# Editing a minibinder against the ribonuclease P protein

## The starting design

The starting design was a 63-residue minibinder modelled against the protein component of ribonuclease P from Hippea. The structures and outcomes described here are a structural model's predictions, plausible but never checked by measurement.

Target sequence: MVSLKKHYKSLTSKEFKEVYEKGGKVVTPFFVLFTLKDKENLKVGVVASKKIGKAVKRNRAKRRLREIVRLSQPFLPNNIWIVLIARKAVLEADFQRMQNLFLNKLKNEPNK

Starting binder sequence: MEEDLTDDEFTALVIAVLPAVIDAIMAEYGPDAIIGQIDIDAKVDKEARKTLRRLRKEKKKAQ

The binder's first helix laid Leu18, Pro19 and Ile22 against a patch around the target's Tyr20, while its Asp7, Asp8 and Thr11 gathered around the target's Arg87. The following loop formed backbone hydrogen bonds along target residues 11–14, and the start of the second helix met the target's Val47 to Lys50. This design was the first template, the best design so far against which a trial was judged.

## Trial 1: D8L and P19M

Once D8L and P19M were made, the binder was predicted to grip the target more loosely than the template. In the first helix, Asp8 had formed a salt bridge with the target's Arg87, and Pro19 had rested on the target's Tyr20. Leucine cannot pair with a charge, and methionine is more flexible than proline, but the variant had no reliable placement to show which mattered.

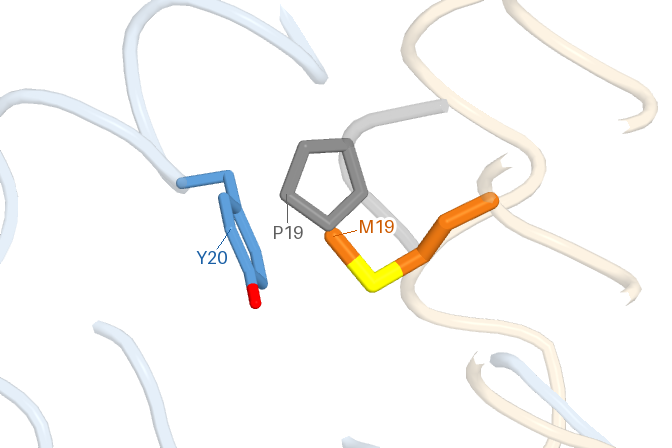
P19M laid onto the template's pose beside Tyr20, with the old side chain gray, the new one orange and target residues blue. These views use one predicted model apiece and draw its polar contacts as dashes; some don't hold up in repeat predictions, and the text doesn't count them.

## Trial 2: F10Q and I15M

With F10Q and I15M in place, predicted binding was about the same. Gln10 hydrogen-bonded to the target's Ser49, where phenylalanine had only packed, and Met15 reached beyond the target's Val32 to Phe34. The binder's Asp7 lost its salt bridge to Arg87, perhaps offsetting these gains. The template stayed.

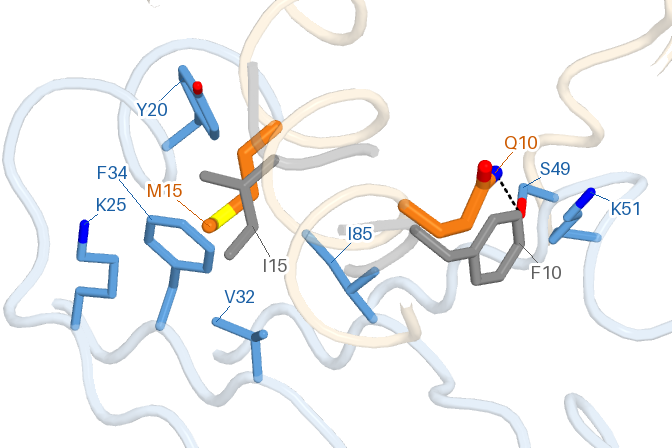
F10Q and I15M with the target's Val32, Phe34, Ser49 and Lys51.

## Trial 3: G30T and A33G

For G30T and A33G, the computed consequence was weaker binding. Both loop positions had hydrogen-bonded to the target's Ser13 through their backbones. The variant could not be placed with confidence, but removing one glycine and adding another may have changed the loop's preferred shape.

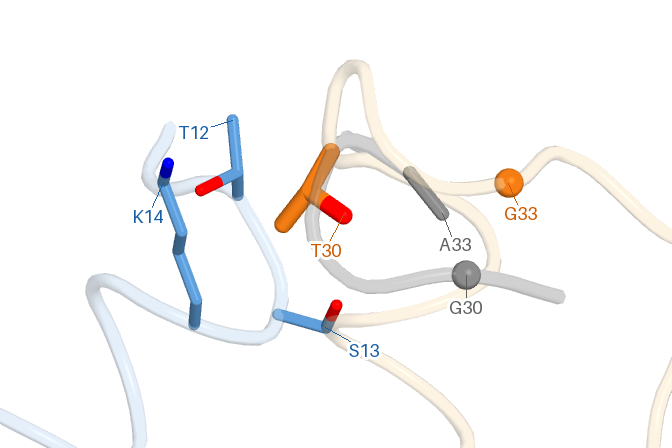
G30T and A33G laid onto the template's pose near the target's Thr12, Ser13 and Lys14.

## Trial 4: D8E and L18E

With D8E and L18E, the modelled binder held the target less firmly, and its position became uncertain. Glu8 preserved the charge that had paired with the target's Arg87. Glu18, however, put a charge where leucine had packed on the target's Tyr20, Val47 and Ile85, making it the likelier, though unproven, cause.

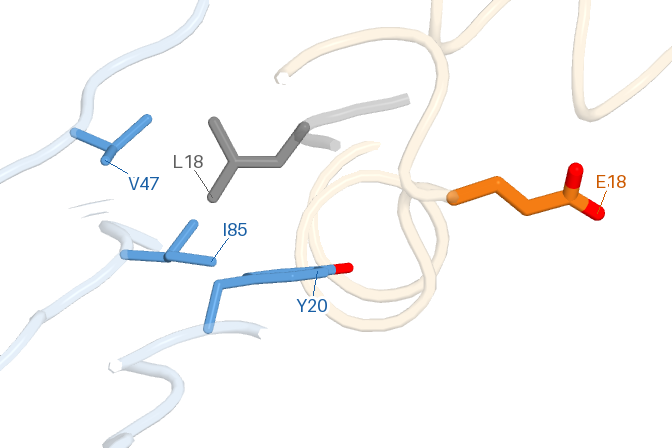
L18E laid onto the template's pose among the target's Tyr20, Val47 and Ile85.

## Trial 5: D8T

Due to D8T, the predicted interaction was greatly reinforced. Threonine replaced the salt bridge to the target's Arg87 with a hydrogen bond. Elsewhere, the binder's Leu18 and Ile40 gained packing on the target's Phe16, and its Leu5 backbone bonded to Lys51, while some contacts with the target's Val46, Val47 and Lys62 disappeared. The benefit may have come from this resettling more than from the local bond. D8T entered the template.

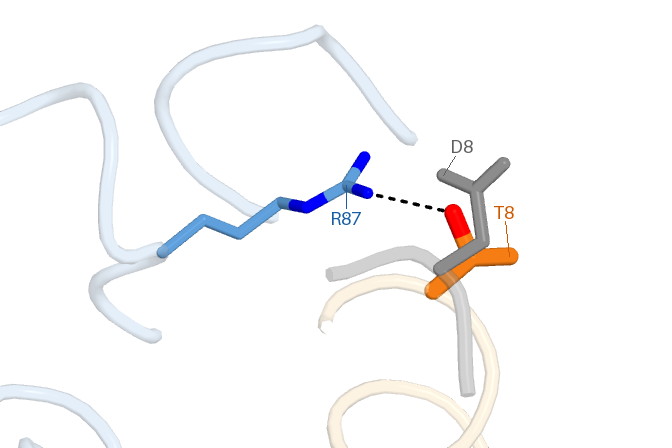
D8T beside the target's Arg87.

## Trial 6: T11E

The T11E variant was expected to bind far less avidly than the template. The binder's Thr11 had both packed on and hydrogen-bonded to the target's Arg87. Glutamate formed no salt bridge in return and merely grazed the target's Lys25 and Val27. The binder's Leu18 also left Phe16. A compact polar side chain apparently suited this spot better than a longer, charged one.

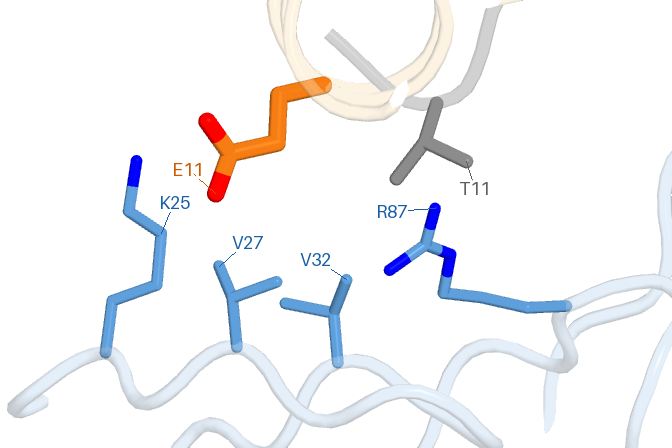
T11E with the target's Lys25, Val27, Val32 and Arg87.

## Trial 7: R49Q

Once R49Q was made, the modelled grip was about as tight as the template's. In the second helix, Arg49 had sat near the like charge of the target's Lys50, and neutral glutamine packed on that lysine instead. Any relief was perhaps small, or offset by the binder's Pro31 losing its bond to the target's Thr12. The edit was not kept.

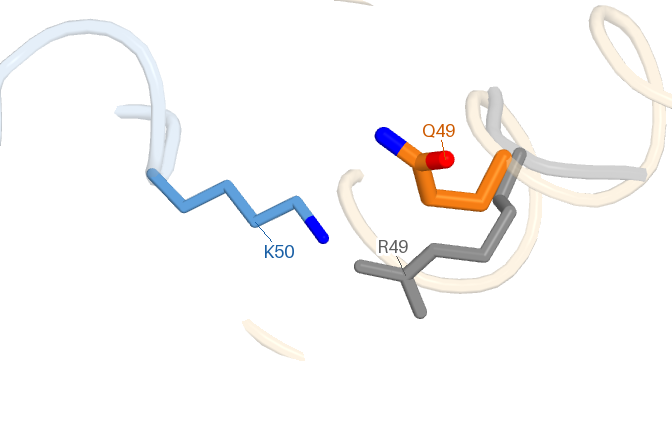
R49Q beside the target's Lys50.

## Trial 8: P31D

With P31D in place, predicted binding was far worse. Aspartate kept proline's contacts with the target's Ser13 and Lys14 but lost the backbone bond to Thr12. More distant contacts with the target's Ala48, Ser49 and Ile85 also went. Proline's ring may have held the loop in a shape that seated the rest of the binder.

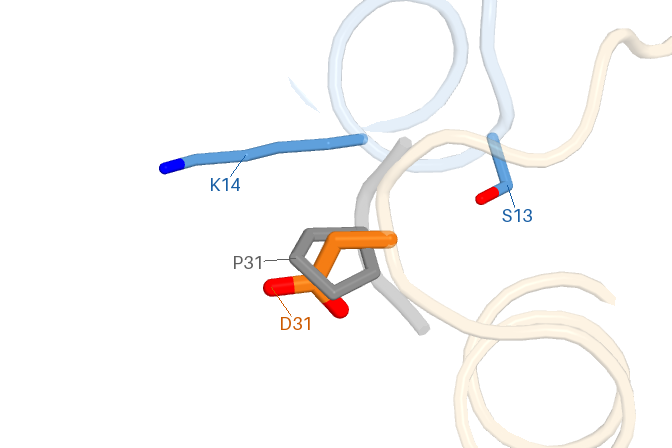
P31D beside the target's Ser13 and Lys14.

## Trial 9: F10N and I25L

For F10N and I25L, the computed result was improved binding. Asn10 hydrogen-bonded to the target's Ser49 and still packed on Lys51, a sensible match for a polar surface. Leu25, like isoleucine, only brushed the target's Ser13. The binder's Gly36 gained a backbone bond to the target's Ser10, while its Asp23 lost a salt bridge to Lys17. Gln10 had also bonded to Ser49 without a net gain, so that bond alone may not explain the result. Both edits entered the template.

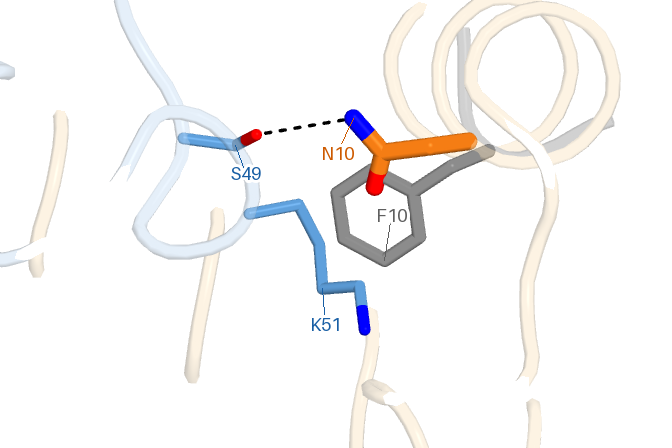
F10N with the target's Ser49 and Lys51.

## Trial 10: L5Q and D7P

With L5Q and D7P, the modelled binder held the target far less firmly and found no dependable pose. Leu5 had only skimmed the target's Lys51, but Asp7 had engaged the target's Arg87 and the backbone of Lys88. Proline offers neither a charge nor a hydrogen-bonding side chain, so D7P was the more natural suspect.

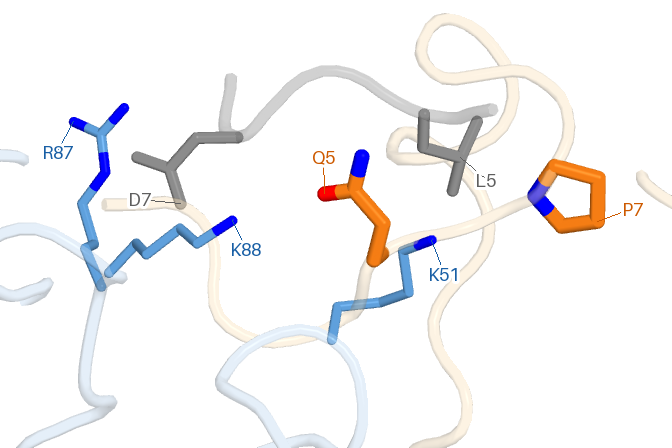
L5Q and D7P laid onto the template's pose near the target's Lys51, Arg87 and Lys88.

## Trial 11: P31L and I38L

Due to P31L and I38L, the predicted interaction was severely undermined, leaving the pose unresolved. The binder's Ile38 had little target contact by then, whereas its Pro31 bonded along target residues 12–14. As with P31D, losing the ring may have loosened the loop, although I38L could have contributed.

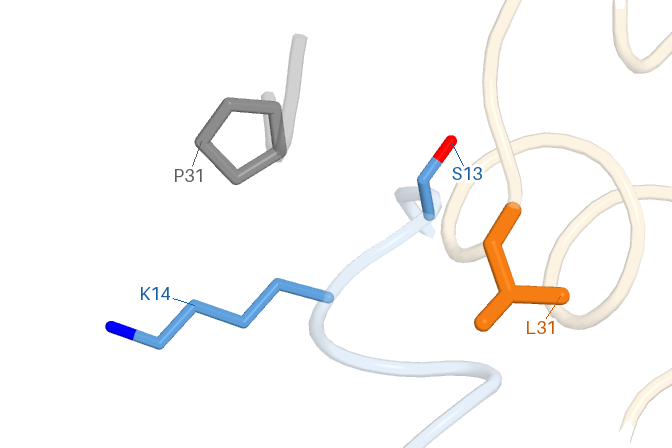
P31L laid onto the template's pose beside the target's Ser13 and Lys14.

## Trial 12: L18K and I34R

The variant with L18K and I34R was expected to bind far less avidly, and no trustworthy pose emerged. The binder's Leu18 had nestled among the target's Phe16, Tyr20 and Phe34, while its Ile34 hardly met the target. Like glutamate earlier, lysine probably paid a price for burying a charge, and both edits added positive charge against an already basic target.

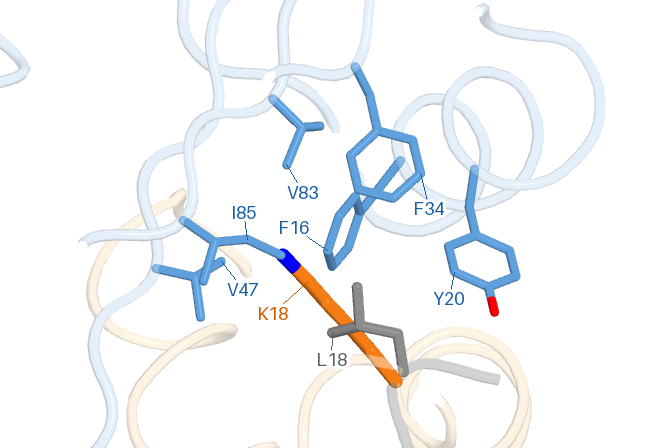
L18K laid onto the template's pose among the target's Phe16, Tyr20 and Phe34.

## Trial 13: G36H

Once G36H was made, the predicted grip was far looser, with no reliable placement. The binder's Gly36 had bonded through its backbone to the target's Ser10. Histidine may have crowded this close approach or resisted a bend that glycine allows.

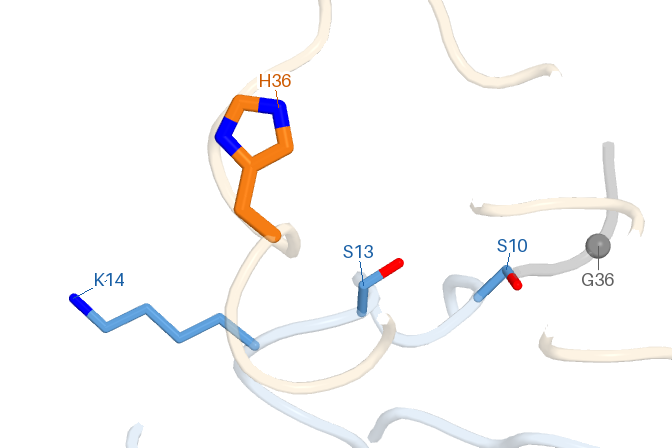
G36H laid onto the template's pose near the target's Ser10, Ser13 and Lys14.

## Trial 14: D4E and I22L

With D4E and I22L in place, computed binding was far worse and the pose uncertain. The binder's Asp4 had scarcely reached the target's Lys51, while its Ile22 packed on the target's Phe16, Lys17 and Tyr20. Leucine is equally large but branches farther from the backbone, which may have spoiled the fit.

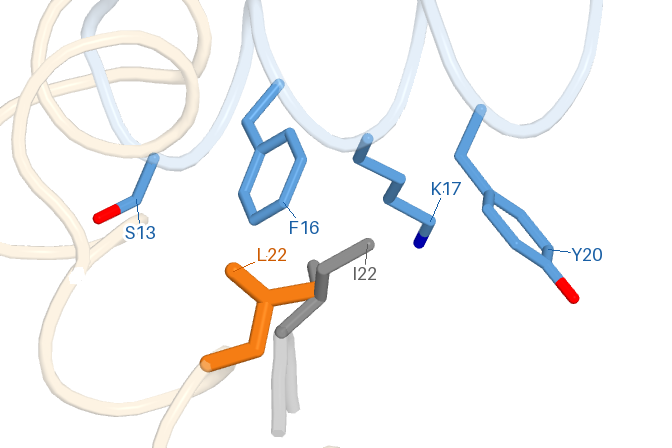
I22L laid onto the template's pose against the target's Phe16, Lys17 and Tyr20.

## Trial 15: I22L and D41N

For I22L and D41N, the prediction was much weaker binding, again without a settled pose. The binder's Asp41 had bonded to the target's Ala48 backbone and formed a salt bridge with Lys62, which asparagine cannot do. A second setback with I22L strengthened the suspicion against it, though neither edit was tested alone.

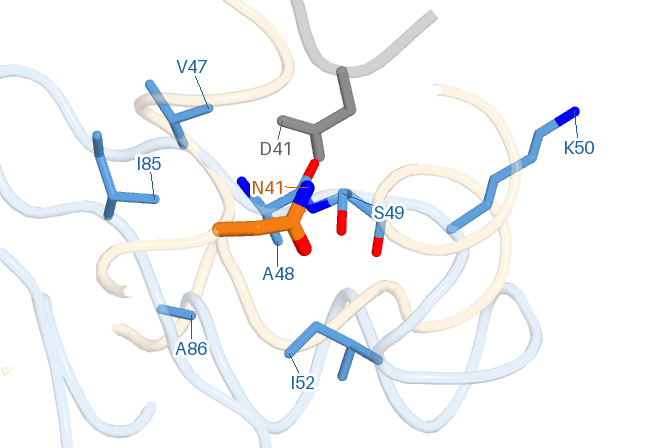
D41N laid onto the template's pose near the target's Val47, Ala48, Ser49 and Lys50.

## Trial 16: T8W and P19W

With T8W and P19W, the modelled binder held the target far less firmly and could not be positioned reliably. Its Thr8 had by then only grazed the target's Arg87, and its Pro19 still lay on Tyr20. Either bulky tryptophan could have kept the first helix from seating.

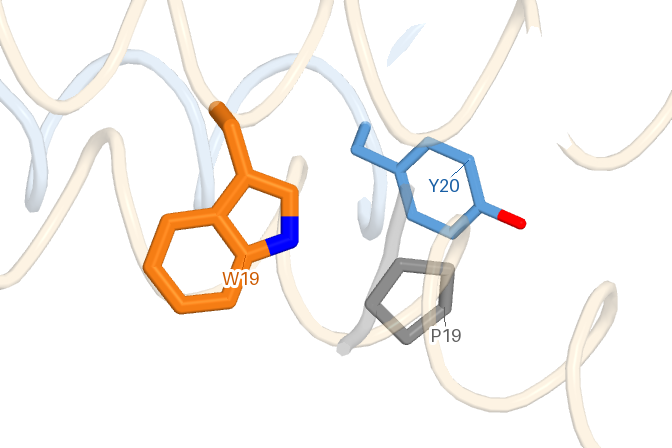
P19W laid onto the template's pose beside the target's Tyr20.

## Trial 17: I35V and K43L

Due to I35V and K43L, the predicted interaction was reinforced. In the loop, Val35 kept isoleucine's backbone bond to the target's Leu11 and its packing on Leu11, Thr12 and Phe16, but no longer touched Ser13. The binder's Gly30 regained its bond to Ser13 and its Met26 returned to Lys14, suggesting that the loop had settled closer. Position 43 had no steady target contact before or after, so contacts could not explain its share. Both edits entered the template.

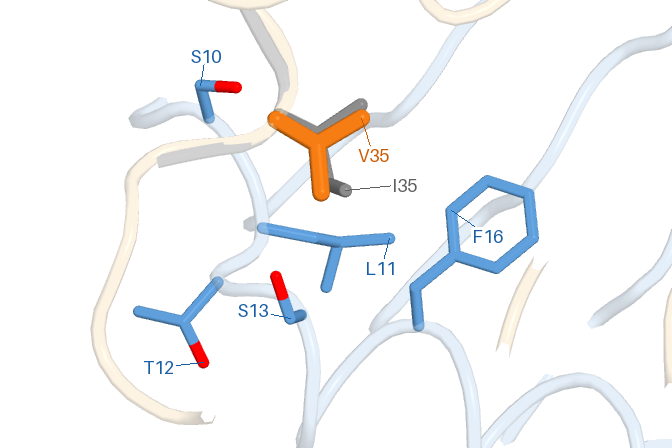
I35V with the target's Leu11, Thr12, Ser13 and Phe16.

## Trial 18: P19M and A33Q

The variant with P19M and A33Q was expected to bind far less avidly, and its placement was unclear. The binder's Pro19 had packed on the target's Tyr20, and its Ala33 had shared a backbone bond with Ser13. Longer side chains may have disturbed either close fit, but neither edit was isolated.

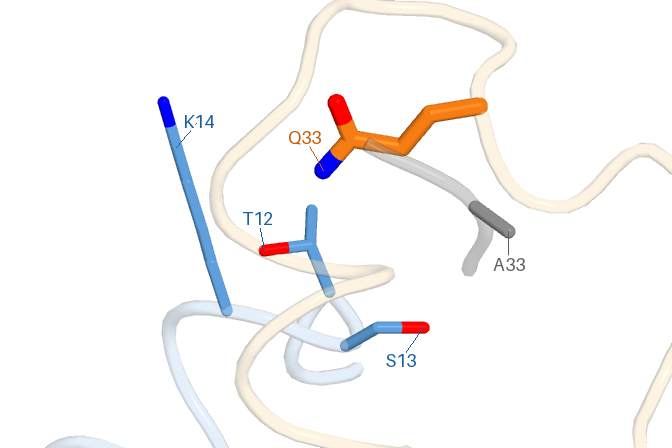
A33Q laid onto the template's pose near the target's Thr12, Ser13 and Lys14.

## The final design

The best design carried D8T, F10N, I25L, I35V and K43L. It was predicted to bind far better than the start, with a confidently modelled interface.

Final binder sequence: MEEDLTDTENTALVIAVLPAVIDALMAEYGPDAIVGQIDIDALVDKEARKTLRRLRKEKKKAQ

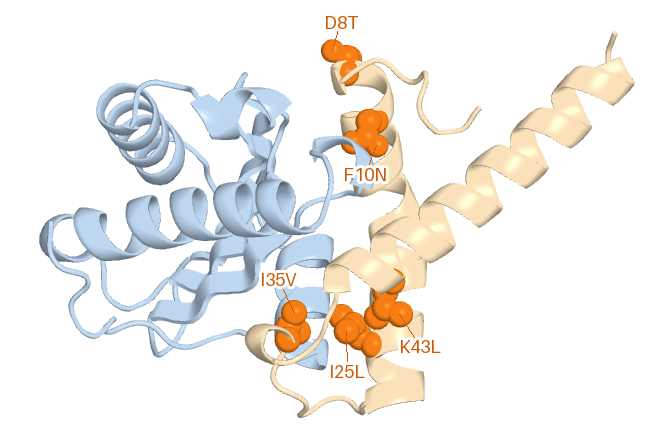
The final complex, with the target pale blue, the binder pale orange and side chains that differ from the start as orange spheres.

## What this target wants

The predictions favored hydrophobic packing around the target's Phe16, Tyr20 and Phe34, supplied by the binder's Leu18, Pro19, Ile22, Val35 and Ile40. Charge at 18, longer side chains at 19 and leucine at 22 were disfavored, though always alongside another edit.

Along target residues 10–14, the predictions favored a close-fitting loop that bonded through its backbone. Single edits supported keeping the binder's Pro31 and Gly36, and paired edits suggested keeping its Gly30 and Ala33.

At the polar edges, the favored binder had Asp7, Thr8 and Thr11 near the target's Arg87, Asn10 at Ser49 and Asp41 at Lys62. Adding acid simply because the target is basic was best avoided: threonine was predicted to do far better than aspartate at 8 and glutamate at 11.